User: The target is a UspA domain-containing protein: MGQVSRATGRKDDAEVIAVVGHPDLSGSTLELVEEELRSRLASFAKAGKAGLVRAGKGVPVAFGRAARKAGLALVTVLPSHHSVPAHLPEPDRKAAGELLLLSEQVRLMEYDLDDRGACVATDESLLRSCEHVLVVWDGSPSNGRDATAHLVAYARSHGIDVEVLWPSGAVRHRSLPA
The starting design is a 67-residue minibinder: QEETKEERKLKILKKLWKKFLKAIKKVLIGLDKAKDKAKNPKQLKELLRMIDRFMKFFGDFFESILQ

Structure prediction before any mutation:
Amino acid sequence: MGQVSRATGRKDDAEVIAVVGHPDLSGSTLELVEEELRSRLASFAKAGKAGLVRAGKGVPVAFGRAARKAGLALVTVLPSHHSVPAHLPEPDRKAAGELLLLSEQVRLMEYDLDDRGACVATDESLLRSCEHVLVVWDGSPSNGRDATAHLVAYARSHGIDVEVLWPSGAVRHRSLPA
Amino acid sequence: QEETKEERKLKILKKLWKKFLKAIKKVLIGLDKAKDKAKNPKQLKELLRMIDRFMKFFGDFFESILQ
Repeated sequence: MGQVSRATGRKDDAEVIAVVGHPDLSGSTLELVEEELRSRLASFAKAGKAGLVRAGKGVPVAFGRAARKAGLALVTVLPSHHSVPAHLPEPDRKAAGELLLLSEQVRLMEYDLDDRGACVATDESLLRSCEHVLVVWDGSPSNGRDATAHLVAYARSHGIDVEVLWPSGAVRHRSLPA
Repeated sequence: QEETKEERKLKILKKLWKKFLKAIKKVLIGLDKAKDKAKNPKQLKELLRMIDRFMKFFGDFFESILQ
């Protein structure tokens, strides 16, 4: 039995769009992503929708910047313990700080940022509250450090509309061979 | 009265967090009204540094509660 979500005249109850994507994108690729997101988010902003993102480096910050420029209200999710913000390593703390400045709301969720499984489960939970997800994804399979393909499959299996973004000229961040 | 020291400290931290979020929102509203936030990158950088220091405070305070 599927649940049908029906919005009835709600300006305070706008539908939300999530974003997920590759964690290893270079600064130049993230600039391309931000621009494509800004262009795409304009119609969602006109429709009165809001963005939902789990705080993080890279794609989340690019999304937040794009949302701000497009006029899309943003909700940022932060990791917490006992309903207070969790300690964050410096790069994650700086990313979270920027997202706070870009967000109309901040929500706390109980998960451990250092636990990859908990992060994935949190992303799955966010997706279940959205009807649409924008995925910054080159189509590659998931691996031990990148759950993007898994999250796409998860969203599709739960009836969530998946829209893939991979700008022309985008490249994966290249690590040296082991 | 039945509240532990740790629960009391967590309550204080929750209140500070809410006040912090309100302060950020006030700053953002002021920047939007002025339409000049993109025109002053030094002020934006200083604001982000302030936010980062406060975020670090929350993490440090929470860890001090847990000992």
How does it sit?

Advisor: Structures and outcomes here are all predictions, with no binding measurements behind them. Two binder helices lie across a target helix bearing Arg93, Gly97, Leu100 and Leu101, and a loop running from His81 to Leu88. Much of the contact is hydrophobic, with salt bridges from binder Asp32 to target Arg68 and from binder Asp52 to target Arg93 and Lys94.

User: I'm considering a mutant with glutamate in place of Asp52, which holds two of those bridges. Is predicted binding better or worse than for the starting design, our parent?

Advisor: Far worse, and the model finds no reliable placement. The charge is unchanged, so the extra methylene may carry the carboxylate past its partners.

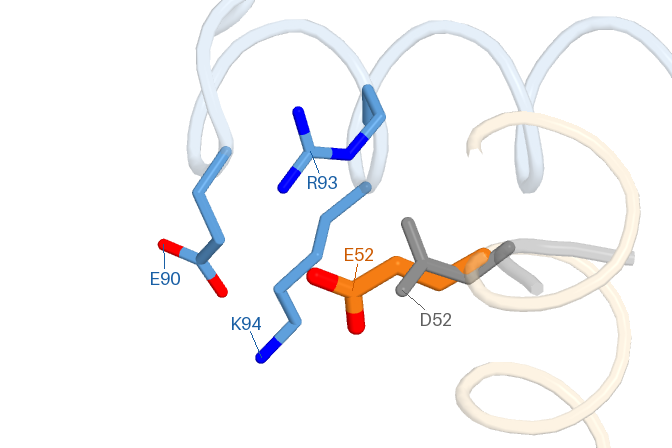
Glutamate in place of Asp52 near target Glu90, Arg93 and Lys94, with the old side chain gray, the new one orange and target residues blue. These views use one predicted model apiece and draw its polar contacts as dashes; the text follows the consensus of the predictions, so the two can differ.

User: Binder Phe62 rests against target His81, His82 and Val84. Does leucine there sacrifice predicted strength?

Advisor: Yes, a great deal, and the docking becomes uncertain. A flat aromatic ring probably covers this loop in a way leucine cannot.

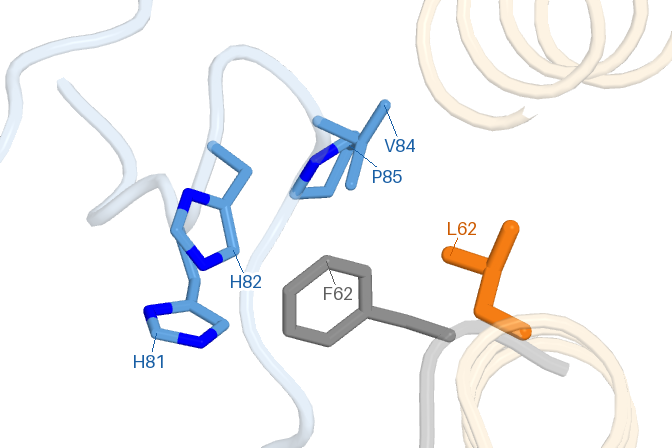
Leucine in place of Phe62, with target His81, His82, Val84 and Pro85.

User: Binder Ile51 meets target Gly97 and Leu101. True or false: leucine in its place would favor binding.

Advisor: False; it is predicted to disfavor binding strongly, with no dependable pose. Glycine lets a neighboring helix come close, so even an isomer may be the wrong shape.

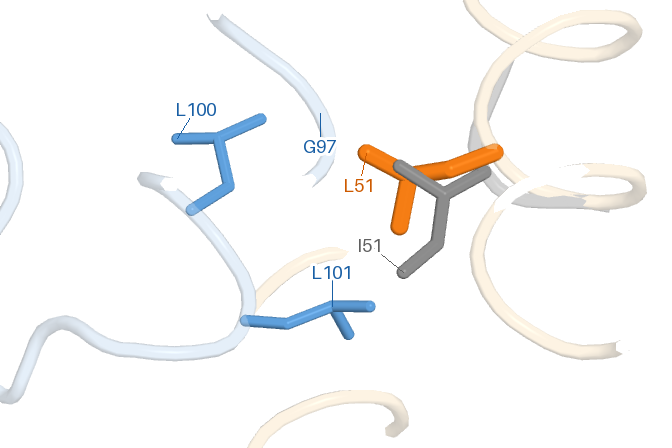
Leucine in place of Ile51, with target Gly97, Leu100 and Leu101.

User: Binder Leu47 also touches target Leu101. Is alanine there an upgrade or a downgrade?

Advisor: A large predicted upgrade, and this mutant becomes the parent. Ala47 makes no lasting target contact, so the contacts don't explain the gain. Perhaps a smaller side chain eases crowding around Leu101.

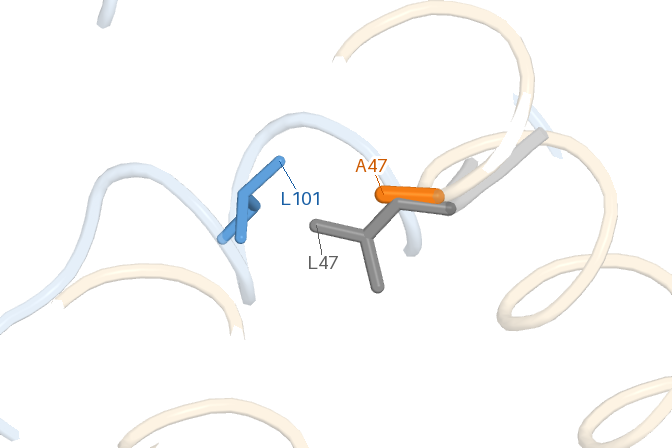
Alanine in place of Leu47, with target Leu101.

User: In this parent, Phe58 lies against target Val84 and Pro85. Should I expect better or worse binding with valine?

Advisor: Much worse, by the prediction. Val58 loses steady contact and the binder shifts. Its Trp17 and Ile24 leave target Leu100, while new contacts form, including Trp17 with target Leu108. The ring probably helps brace the binder against the loop.

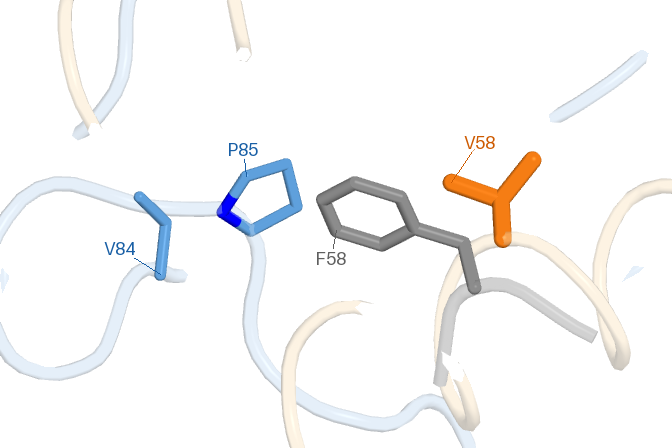
Valine in place of Phe58, with target Val84 and Pro85.

User: Binder Gly59 only grazes target His87. Does lysine there cost binding strength?

Advisor: Yes, the predicted cost is heavy, and no convincing pose emerges. There may be too little room, and nearby target Arg93 could repel the charge.

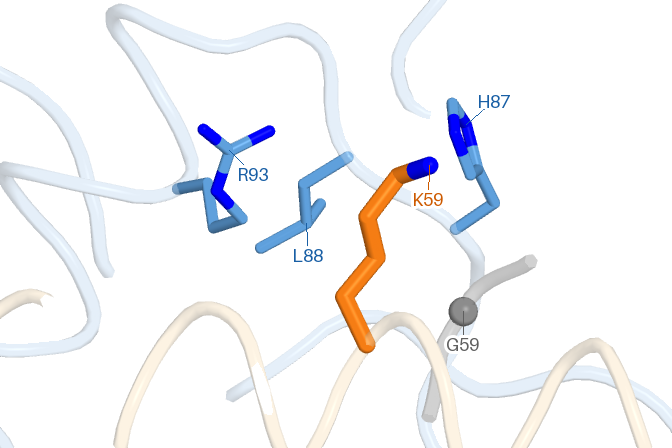
Lysine in place of Gly59, laid onto the parent's pose, with target His87, Leu88 and Arg93.

User: True or false: phenylalanine in place of Ile51, against target Gly97 and Leu101, would favor binding.

Advisor: False; predicted binding falls sharply and the placement is unreliable. As with leucine, shape seems to matter more here than hydrophobicity alone.

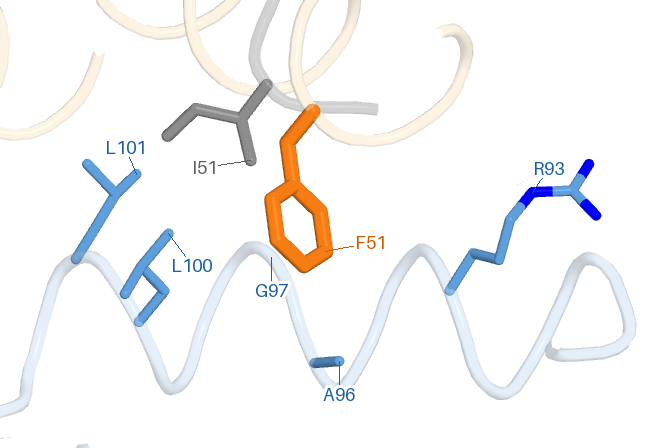
Phenylalanine in place of Ile51, with target Arg93, Ala96, Gly97, Leu100 and Leu101.

User: Binder Trp17 touches target Leu78, Pro85 and Leu100. Is leucine in its place an upgrade or a downgrade?

Advisor: A steep predicted downgrade, with no settled pose. The broad indole spans residues from a strand, a loop and a helix, which leucine is probably too small to do.

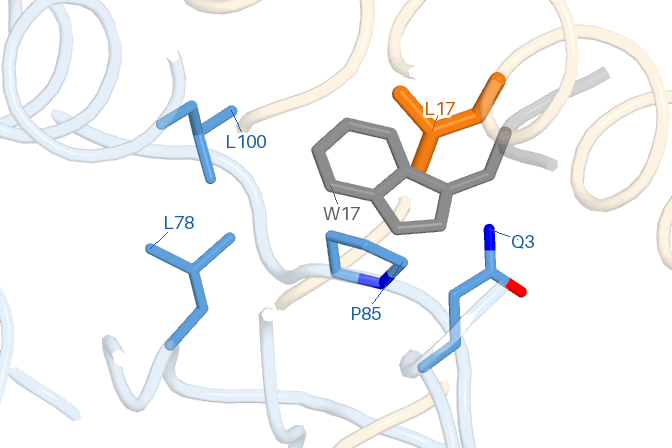
Leucine in place of Trp17, laid onto the parent's pose, with target Gln3, Leu78, Pro85 and Leu100.

User: What about ordering tyrosine in place of Gly59, at the edge of target His87? Better or worse?

Advisor: Predicted binding is far worse, and the model cannot place the binder with confidence. Tyrosine is uncharged, so bulk is the likelier problem it shares with lysine.

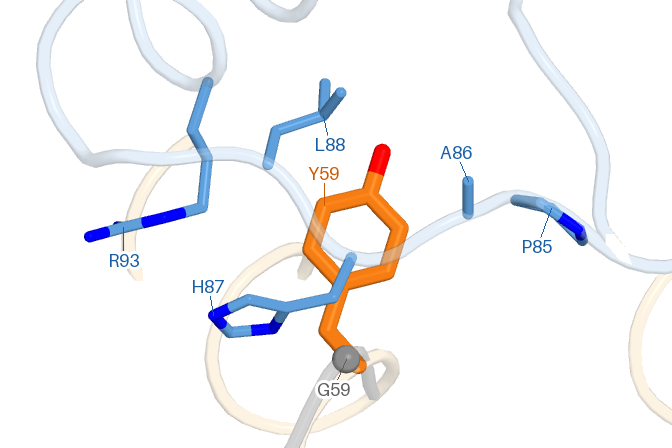
Tyrosine in place of Gly59, with target Pro85, Ala86, His87, Leu88 and Arg93.

User: Binder Lys56 leans on target Arg93. Does methionine there sacrifice strength?

Advisor: Yes, the predicted loss is large, and the pose is in doubt. Removing a positive charge beside arginine might seem helpful, and the contacts leave this result unexplained.

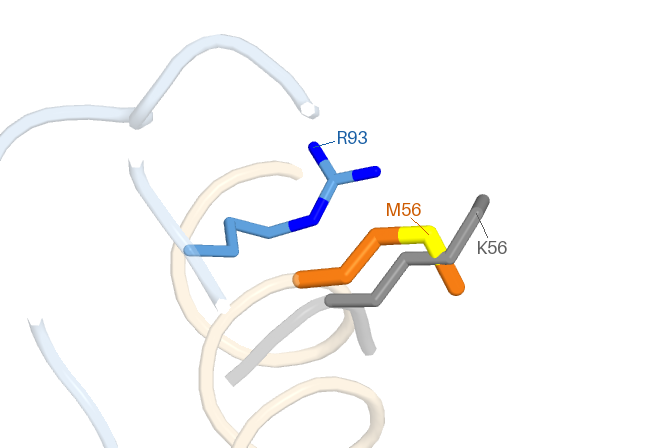
Methionine in place of Lys56, with target Arg93.

User: Binder Leu48 contacts target Glu98 and Leu101. True or false: valine there would favor binding.

Advisor: False; it is computed to disfavor binding greatly. Val48 keeps Glu98 but loses Leu101, probably because it is too short. Valine also suits helices less well.

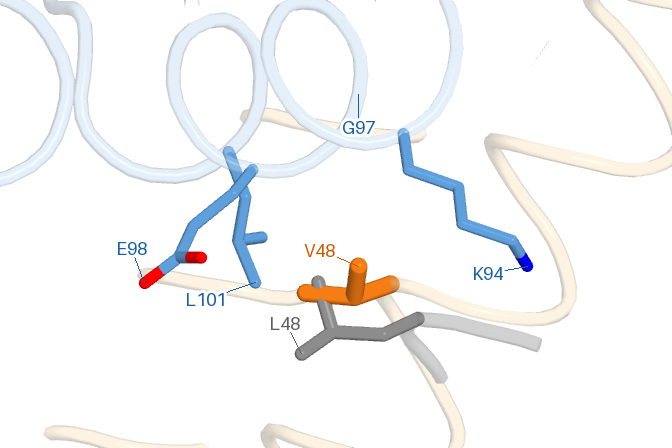
Valine in place of Leu48, with target Lys94, Gly97, Glu98 and Leu101.

User: The parent's Leu28 sits against target Arg68 and Leu101. Is arginine in its place an upgrade or a downgrade?

Advisor: A predicted upgrade, so this mutant is the new parent, carrying Ala47 and Arg28. Arg28 leaves target Arg68, touches Leu101, Leu102 and Glu104, and hydrogen-bonds to the backbone of Ser103. Binder Leu31 also gains contact with Leu101. Arginine's long stem and polar tip plausibly suit this spot, where a hydrophobic helix ends in a polar loop.

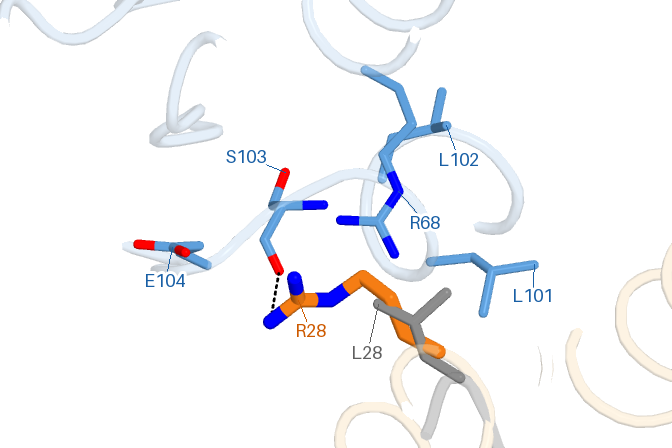
Arginine in place of Leu28, with target Arg68, Leu101, Leu102, Ser103 and Glu104.

User: On this parent, Gly59 still just brushes target His87. Would a lysine mutant be expected to bind better or worse?

Advisor: Far worse in the model, again without a trustworthy pose. Arg28 apparently does nothing to relieve the suspected crowding.

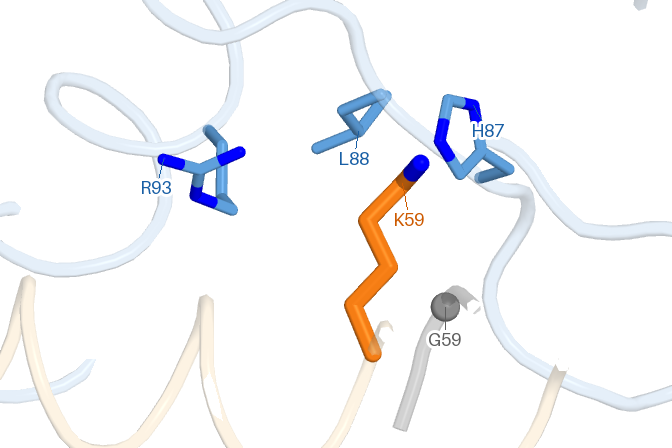
Lysine in place of Gly59, laid onto the Arg28 parent's pose, with target His87, Leu88 and Arg93.

User: With Arg28 present, does phenylalanine in place of Ile51, still against target Gly97 and Leu101, sacrifice strength?

Advisor: Yes, predicted strength drops a long way. This time there is a pose, in which Phe51 keeps Gly97 but loses Leu101. Among other changes, binder Trp17 trades target Leu100 for Leu108, and binder Leu13 leaves target Val84. The ring seems to disturb the fit well beyond its own site.

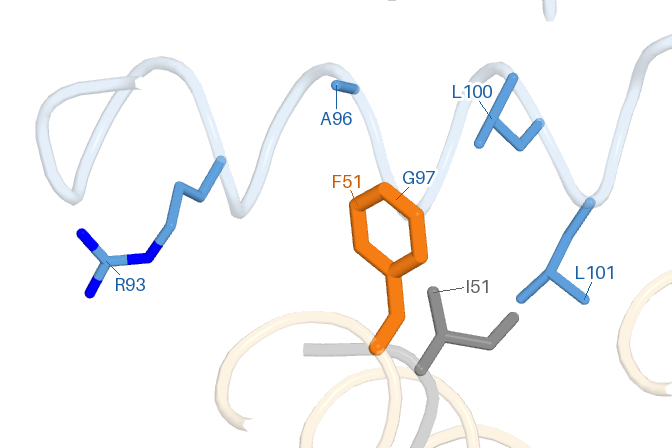
Phenylalanine in place of Ile51 on the Arg28 parent, with target Arg93, Ala96, Gly97, Leu100 and Leu101.

User: True or false: on this parent, valine in place of Phe58, which covers target Val84 and Pro85, would favor binding.

Advisor: False; it is predicted to disfavor binding, though less severely than before. Val58 touches only Pro85, and binder Phe62 loses Pro85 while gaining target His82. Again, valine seems too small to cover the loop.

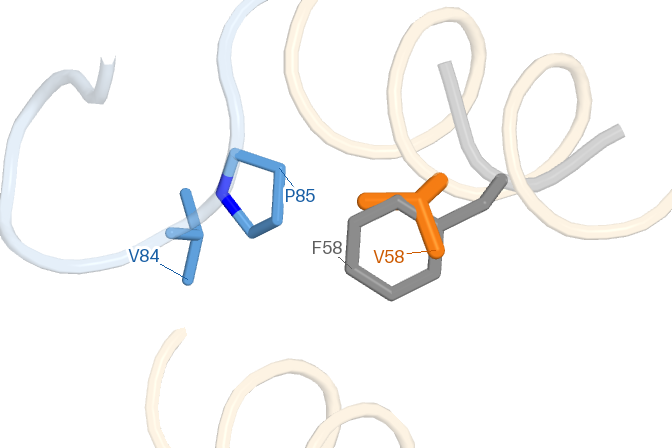
Valine in place of Phe58 on the Arg28 parent, with target Val84 and Pro85.

User: Binder Leu66 makes glancing contact with target His81 and His82. Is glutamine there an upgrade or a downgrade?

Advisor: A predicted downgrade. Gln66 skims only His82. Binder Leu10 gains target Val84, but Phe58 loses it and Phe62 loses target Pro85. Leucine may help hold those rings in position.

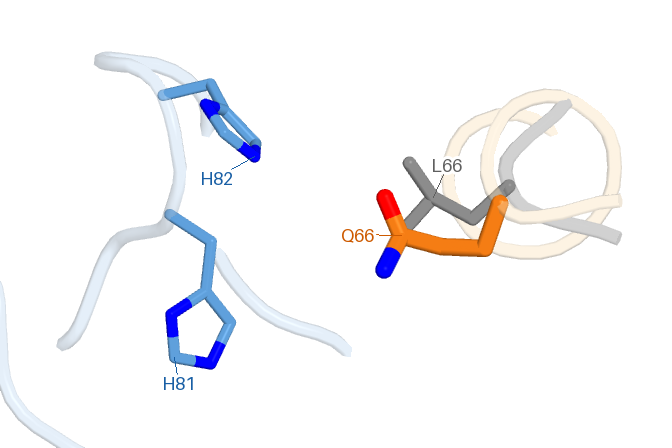
Glutamine in place of Leu66, with target His81 and His82.

User: Which design comes out best overall?

Advisor: The mutant with alanine in place of Leu47 and arginine in place of Leu28: QEETKEERKLKILKKLWKKFLKAIKKVRIGLDKAKDKAKNPKQLKEALRMIDRFMKFFGDFFESILQ
Its interface is modelled with confidence, and it is predicted to bind far better than the starting design.

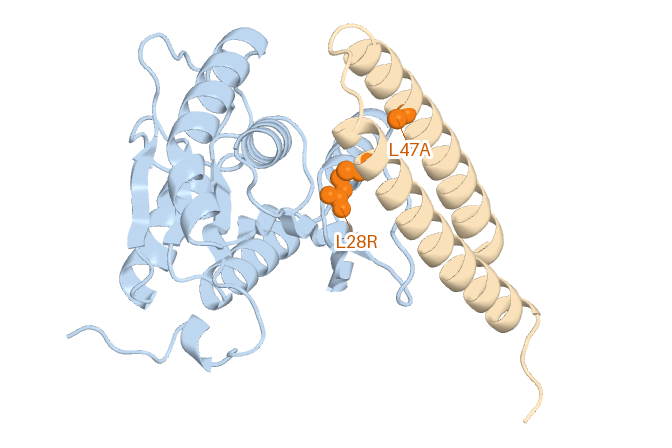
The final complex, with the target pale blue, the binder pale orange and side chains that differ from the start as orange spheres.

User: What does this target want from a binder?

Advisor: The predictions favor large aromatics along the target's Val84 and Pro85 loop: binder Phe58 and Phe62, supported by Leu66, with Trp17 reaching across to target Leu100. Against the target helix, they favor Ile51 over Gly97 and Leu48 reaching Leu101, with a small alanine at binder position 47. Among polar residues, they favor the short Asp52 pairing with target Arg93 and Lys94, Lys56 alongside, and Arg28 bonding to the target's Ser103 backbone.

They argue against shrinking the aromatics, adding bulk at binder Gly59, or assuming that a similar side chain will do at positions 48, 51 and 52.